The target is a protein from a Gemmatimonadota bacterium that contains an AMP-activated protein kinase glycogen-binding domain, and the sequence used may be just one domain of it. The site spans several strands and loops, with hydrophobic side chains, exposed backbone and acidic residues. The binder is a nanobody, numbered sequentially like the target, with no antibody scheme. All structures and changes in binding described here are computed, not measured.

Target sequence: MRNPTPRRPPTWDPVQRGRAPAAADGEATLAPQIEIRPAGDRGVRLLVRAPGASSVELAADFTDWHPVMLERVMEEGAWQLLLPVASGLHRLNVRIDGGKWIAPAGTTRSADEFGSEVGIVAVP

Starting nanobody: DVQLQESGGGLVQAGGSLRLSCAASGSISSFVLMGWWRQAPGKEREFVARITKYGRTTLADSVKGRFTISIDSAENTLALQMNRLKPEDTAVYYCFAVLRRTYWGQGTQVTVSS

Predicted complex (target, then binder):
Amino acid sequence: MRNPTPRRPPTWDPVQRGRAPAAADGEATLAPQIEIRPAGDRGVRLLVRAPGASSVELAADFTDWHPVMLERVMEEGAWQLLLPVASGLHRLNVRIDGGKWIAPAGTTRSADEFGSEVGIVAVP
Amino acid sequence: DVQLQESGGGLVQAGGSLRLSCAASGSISSFVLMGWWRQAPGKEREFVARITKYGRTTLADSVKGRFTISIDSAENTLALQMNRLKPEDTAVYYCFAVLRRTYWGQGTQVTVSS
Repeated sequence: MRNPTPRRPPTWDPVQRGRAPAAADGEATLAPQIEIRPAGDRGVRLLVRAPGASSVELAADFTDWHPVMLERVMEEGAWQLLLPVASGLHRLNVRIDGGKWIAPAGTTRSADEFGSEVGIVAVP
Repeated sequence: DVQLQESGGGLVQAGGSLRLSCAASGSISSFVLMGWWRQAPGKEREFVARITKYGRTTLADSVKGRFTISIDSAENTLALQMNRLKPEDTAVYYCFAVLRRTYWGQGTQVTVSS
């Protein structure tokens, strides 16, 4: 029994490089963006901006790559998850409206051995 | 709404054991992810352990081999078995559970005397 590195979900949810819906050359302004904000004693606040989305999911090393549904917040197009995350580098993907798993804007992107992209974030 | 309540904390000598429990007001099997976080006075919080609804566990390196995390479906509780405790394990231990948001308990104090 052996898993390839990096630790990624099976190919059932491959991340495709390329095009968010309605994406153009300015993909950073049209693609979902993620920010990591401190949340005091409760860990970090993961904020994803995805205008027009009906659902946002996150899968990450700190969720053992299980999808977690984000909560819509009152800001237009904003979604959040508040949870404990250890300091250091972490790998994640997001999925909009049940689509493909992508590396969101605001991350350092890294391709795995299968060509799928993962987003790398630093948690303080 | 979900409520989480920790129990089982207390004072123990180094080398001893404690078992923490986290009771949930709703079905614990509905959560995607559950776990334990701790914070010592004047220090940053740190991850201790987590378990998924399918039983996959992850422990922090500092507690690996000494702590075990589990779900007791019959008792509807999340448990943290802590063995070979060290003074460095002294902290408030918080239970957390994730579904659409993260729910937190109020914490239970663990004090390990040398």

At the start, the binder's framework residues Trp37, Arg45 and Trp104 cover the target's Gly40 to Gly43, Pro84 and Val85. Val32 in CDR1 rests on target Val68. CDR2 faces the target loop from Asp61 to His66, where binder Arg50 hydrogen-bonds to the backbone and pairs with Asp64. In CDR3, Phe96, Arg100 and Thr102 meet target Pro84, Met69 and Leu82, respectively. Each trial mutates the template, meaning the best design so far.

In trial 1, L33I+L99K is expected to strengthen the complex. In CDR1, Leu33 only grazes target Phe62 and Thr63, whereas the β-branched Ile33 packs against Thr63. In CDR3, Lys99 stays as loosely placed beside target Val68 and Met69 as the leucine. Elsewhere, binder Arg56 gains a salt bridge to target Asp64 and binder Val98 settles on target Leu83, while binder Arg45 loses hydrogen bonds to the target backbone. Closer packing or a charge at an exposed position could each help. Both mutations enter the template.

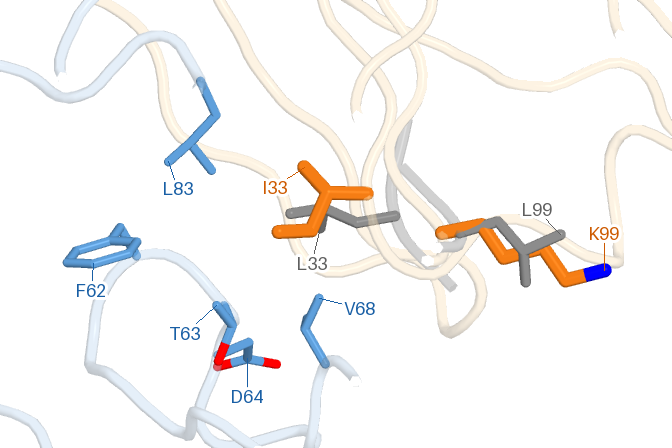
L33I+L99K near target Phe62, Thr63 and Val68, with old side chains gray, new ones orange and target residues blue. In every panel, a dashed line is a polar contact in that particular model; the text follows the consensus of the predictions, so the two can differ.

Trial 2 sets T58E+K99R against the template, and the predicted advantage goes to the variant. Thr58 in CDR2 has no lasting contact in the template, and Glu58 only brushes target Ala86. Arg99 remains at the fringe of target Val68 and Met69. Framework Phe47 newly packs on target Pro84, but the mutated residues' own contacts do not explain the gain. Both are carried forward.

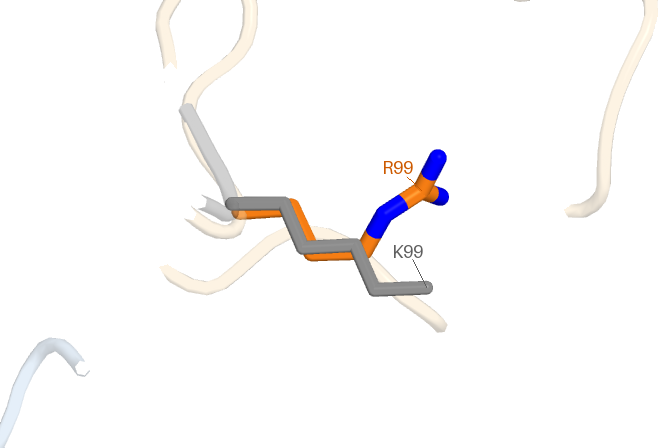
K99R, with the old binder laid onto the new pose and no target residue near enough to draw.

Computationally, the binder carrying T52Y in trial 3 binds far less favorably than the template. Thr52 in CDR2 fits against target Asp64 and His66, while tyrosine lies across Phe62, Thr63 and Asp64. Binder Arg50 trades its hydrogen bond to the target's Phe62 backbone for one to Pro84, and binder Phe47 leaves target Pro84 and Ala86. The ring seems too large to fit without displacing its neighbors, so Thr52 stays.

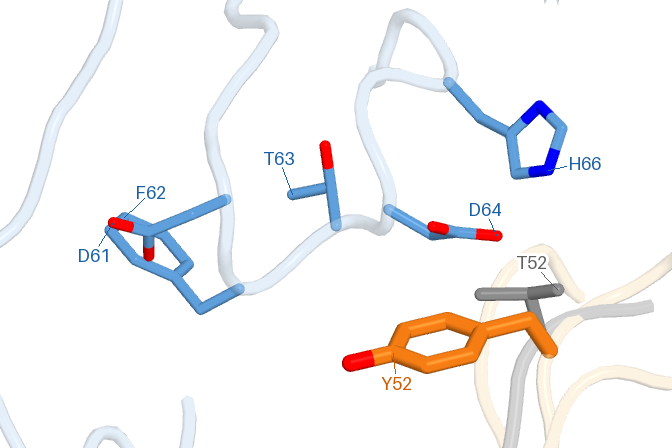
T52Y beside the target's Phe62, Thr63, Asp64 and His66.

With V32Y+R100L, in trial 4, predicted affinity drops sharply. Tyr32 extends the valine's contact from target Val68 to His66. Arg100 hydrogen-bonds to the target's Leu70 backbone and lies against Glu71, whereas Leu100 makes a main-chain hydrogen bond with Met69. The pose shifts, and binder Arg45 loses its salt bridge to target Asp41. Added bulk in CDR1 or the missing charge in CDR3 could be responsible, and neither mutation is kept.

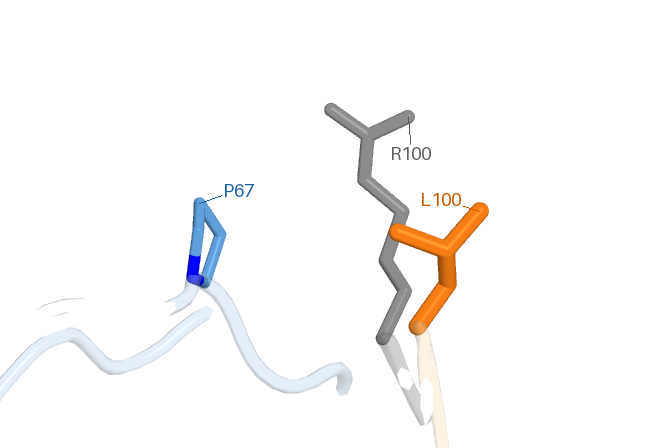
R100L near target Pro67, with the old binder laid onto the new pose.

For modelled binding, V32F+I33V in trial 5 is very harmful. In the template, these CDR1 residues pack on target Val68 and Thr63, respectively. The variant has no reliable pose, so its contacts are unknown. An aromatic ring may crowd position 32, or valine may fall short at 33. The template stands.

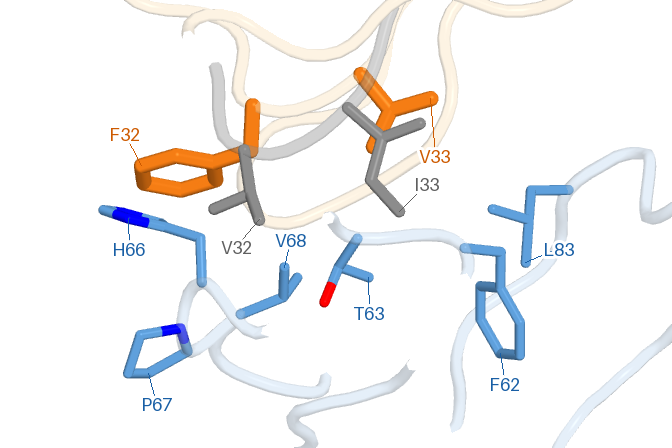
V32F+I33V among target Phe62, Thr63, His66 and Val68.

In trial 6, K53R+T102E is expected to weaken the complex greatly. Lys53 in CDR2 has no regular partner, but Thr102 in CDR3 hydrogen-bonds to the backbone of target Leu82. The variant cannot be placed with confidence. Glutamate is the likelier culprit, since it removes a hydroxyl and brings a charge to a largely hydrophobic strand. Both mutations are dropped.

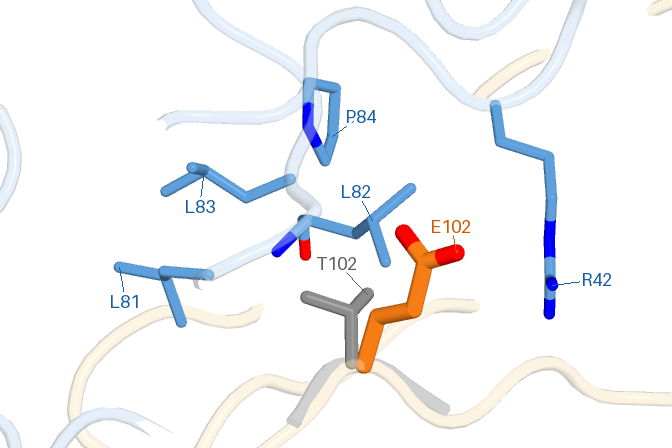
T102E beside the target stretch from Leu81 to Pro84 and Arg42.

Trial 7 compares R50H+R99Y with the template, which has a large predicted advantage. Arg50 in CDR2 both lies against target Phe62 and hydrogen-bonds to its backbone, while Arg99 merely skims target Val68 and Met69. No dependable pose emerges. Histidine is shorter and mostly neutral, so it may fail to reach that backbone, though the tyrosine could also contribute. Both arginines remain.

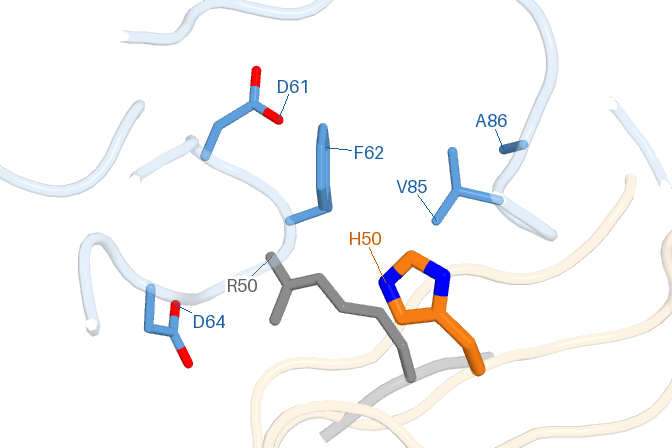
R50H near target Asp61, Phe62 and Asp64.

Computationally, the binder with F96L+R100P in trial 8 binds much less well than the template. Phe96 packs on target Pro84, a favorable pairing of rings, and Arg100 reaches target Leu70 and Glu71. The variant's placement is uncertain. Leucine gives up the flat aromatic face, while proline removes a charge and constrains CDR3, and either could be costly. Neither is adopted.

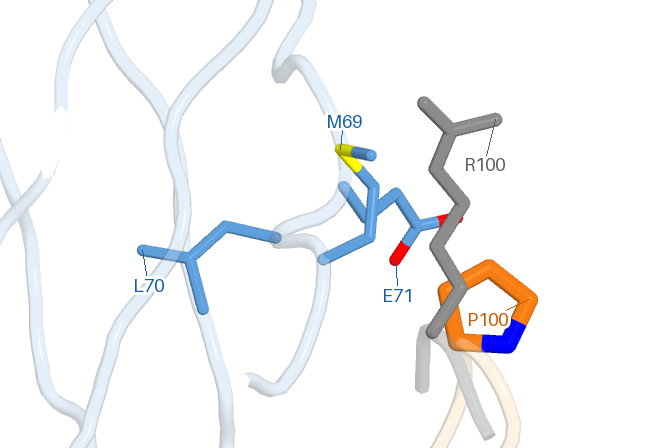
R100P by target Met69, Leu70 and Glu71, with the variant laid onto the earlier pose.

With R56W+R101W, in trial 9, predicted affinity falls steeply. Arg56 in CDR2 lies against target Asp64, and Arg101 in CDR3 against target Glu71. The variant finds no convincing pose. Each mutation puts a bulky, neutral ring where a positive charge faces an acid, which plausibly suits neither spot. The template is unchanged.

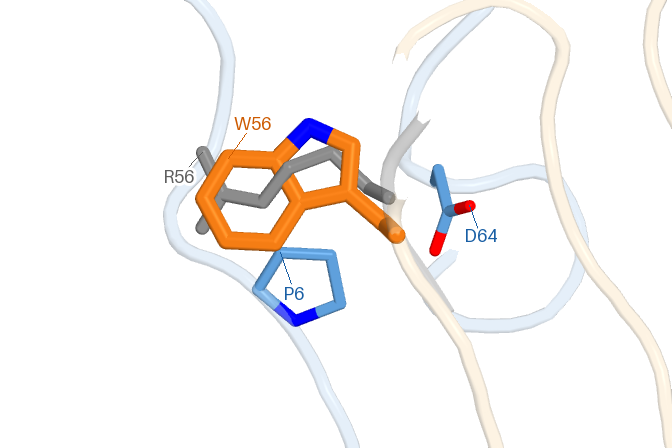
R56W near target Pro6 and Asp64.

For predicted binding, I33L+K53R in trial 10 is essentially inconsequential. Leu33 packs on target Thr63 just as isoleucine does, and position 53 stays clear of the target with either basic residue. The tie points further toward T102E as the problem in trial 6, and suggests that isoleucine's branching is not essential to the gain in trial 1. The template keeps Ile33 and Lys53.

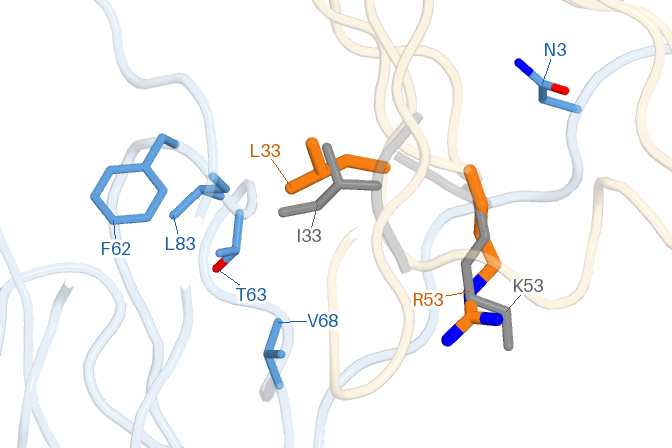
I33L+K53R with target Asn3, Phe62, Thr63 and Val68.

In trial 11, V98T is expected to strengthen the complex. Val98 in CDR3 packs on target Leu83, whereas threonine only lightly touches Leu81 and Leu83. The shape is nearly the same, with a hydroxyl replacing a methyl, and no new hydrogen bond to the target appears. The gain belongs to this mutation, though the contacts do not account for it. Thr98 joins the template.

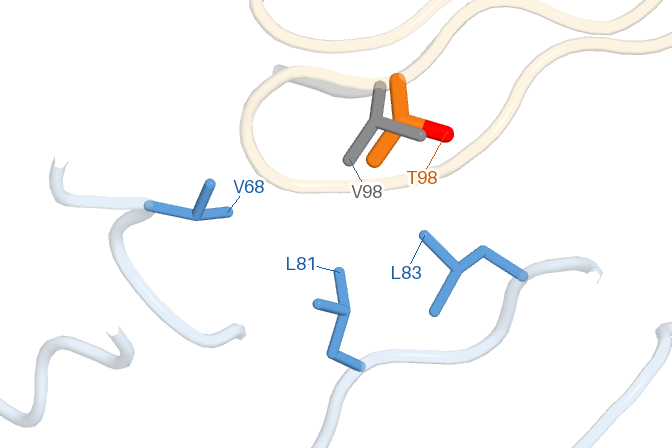
V98T near target Val68, Leu81 and Leu83.

Trial 12 sets I33N+R100M against the new template, and the predicted advantage lies heavily with the template. There, Ile33 rests on target Thr63, and Arg100 on target Met69 and Glu71. The variant has no trustworthy pose. Asparagine makes a packing position polar, while methionine keeps much of arginine's length but none of its charge. Either may matter, and both are discarded.

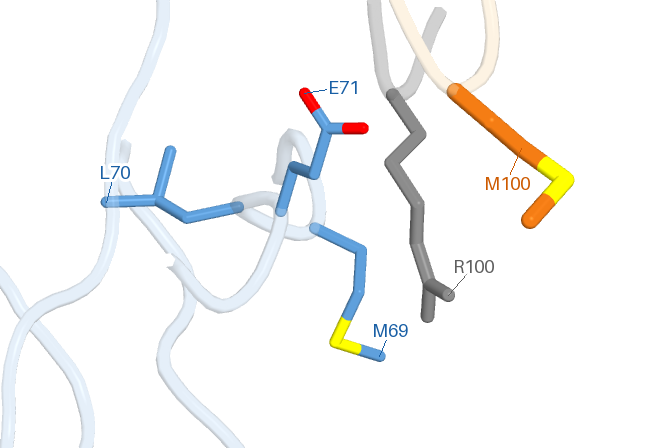
R100M by target Met69, Leu70 and Glu71, with the variant laid onto the earlier pose.

Computationally, the binder carrying R50V in trial 13 binds far less favorably than the template, and no clear pose is found. Valine has neither the reach nor the hydrogen-bond donors that Arg50 brings to target Phe62. This single mutation shows that the arginine matters in the model, and it supports the same reading of R50H. Arg50 stays.

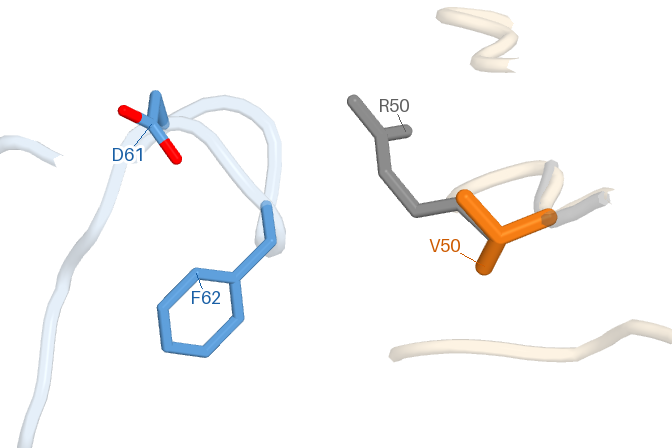
R50V near target Asp61 and Phe62, with the variant laid onto the earlier pose.

With R56P, in trial 14, predicted affinity worsens. Proline still packs against target Asp64, as the arginine does, so proximity alone appears insufficient. The likely costs are the positive charge beside that acid and some backbone freedom in CDR2. The template retains Arg56.

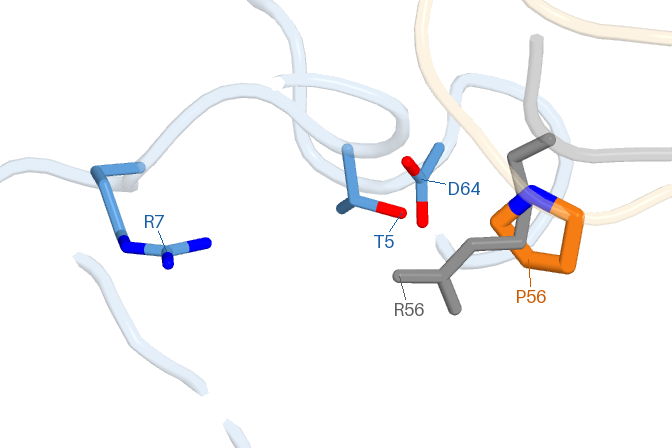
R56P near target Thr5, Arg7 and Asp64.

For modelled binding, I33S+R56Y in trial 15 is very harmful. The template's Ile33 and Arg56 lie against the target's adjacent Thr63 and Asp64, and the variant cannot be reliably positioned. Serine offers little packing surface and tyrosine no positive charge, so both holds on this loop may weaken together. Neither mutation is kept.

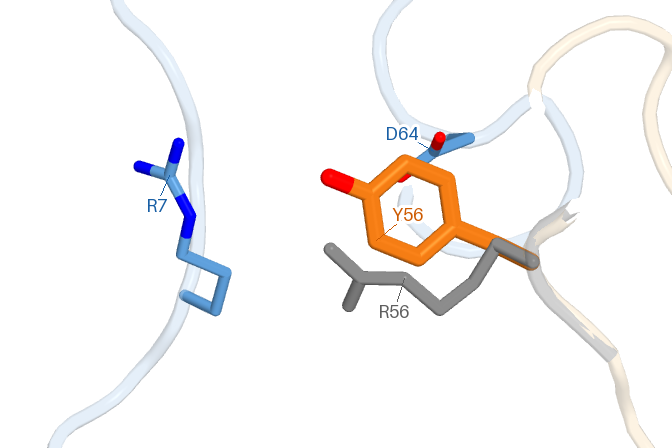
R56Y near target Arg7 and Asp64, with the variant laid onto the earlier pose.

In trial 16, I28F is expected to leave the complex about as strong as before. Neither side chain at this CDR1 position makes lasting contact with the target, which probably explains why the ring is tolerated. Binder Arg56 forms a salt bridge to target Asp64, without an evident benefit. Ile28 stays.

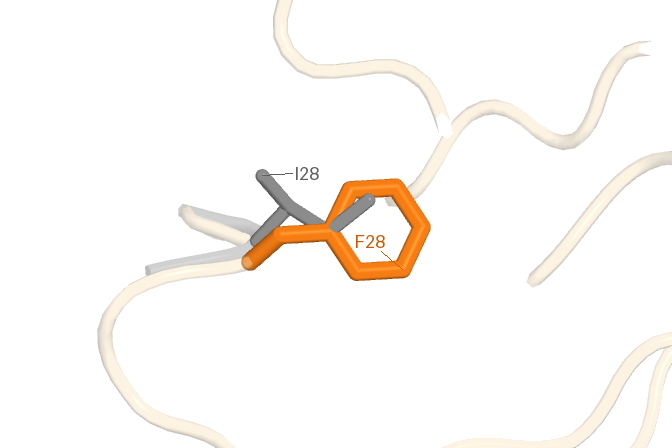
I28F, with no target residue close enough to draw.

Trial 17 compares V32Y+R99L with the template, which holds a large predicted advantage. Val32's packing on target Val68 gives way to glancing tyrosine contacts with His66, Pro67 and Val68. Leu99 only brushes Val68, where arginine also skims Met69. Binder Arg100 loses target Glu71, although binder Arg56 gains the salt bridge to target Asp64. The ring again seems a poor fit, but reversing the earlier changes at 99 may also hurt. Both mutations are rejected.

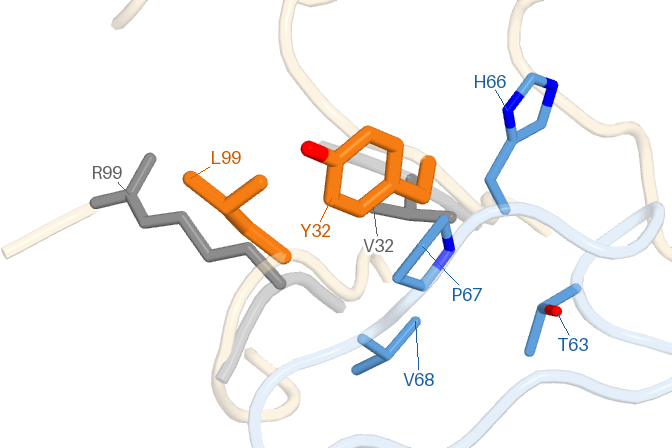
V32Y+R99L beside target Thr63, His66, Pro67 and Val68.

The best design is the template from trial 11, which carries L33I+T58E+V98T+L99R relative to the start. It is predicted to bind far better than the starting nanobody, and its modelled interface is moderately confident.

Final nanobody: DVQLQESGGGLVQAGGSLRLSCAASGSISSFVIMGWWRQAPGKEREFVARITKYGRTELADSVKGRFTISIDSAENTLALQMNRLKPEDTAVYYCFATRRRTYWGQGTQVTVSS

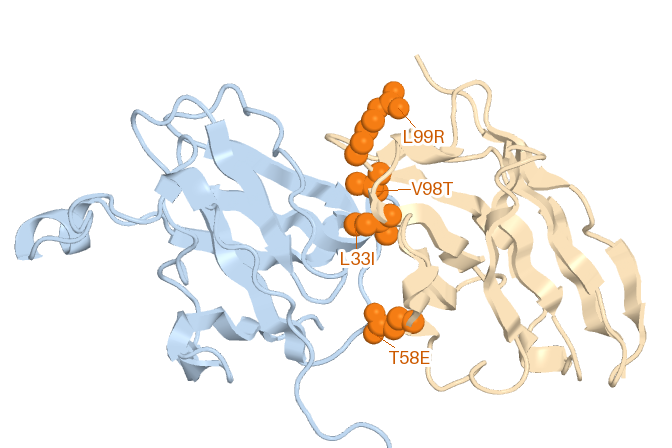
The whole final complex, with the target pale blue, the binder pale orange and side chains that differ from the start as orange spheres.

Against this target, the predictions favor arginines facing the acidic loops, with compact residues between them. Single mutations give the firmest guidance. The binder does best with Arg50 reaching the backbone of target Phe62, a small residue such as Thr52 against target Thr63 and Asp64, Arg56 beside that same acid, and threonine in place of valine at 98.

Paired mutations suggest, less securely, keeping binder Val32 on target Val68, isoleucine or leucine at 33 on target Thr63, Arg100 by target Met69 and Glu71, and Thr102 at the target's Leu82 backbone. Glu58 and Arg99 come with a predicted gain despite their slight contacts. Target Pro84 is covered by the binder's aromatic Trp37, Phe47, Phe96 and Trp104, and binder Arg45 pairs with target Asp41, though of these only Phe96 is ever mutated. Binder positions 28 and 53 tolerate the replacements tried. The predictions disfavor aromatic bulk at 32 or 52, short or polar residues at 33, an acid at 102, and loss of the positive charge at 50, 56 or 100.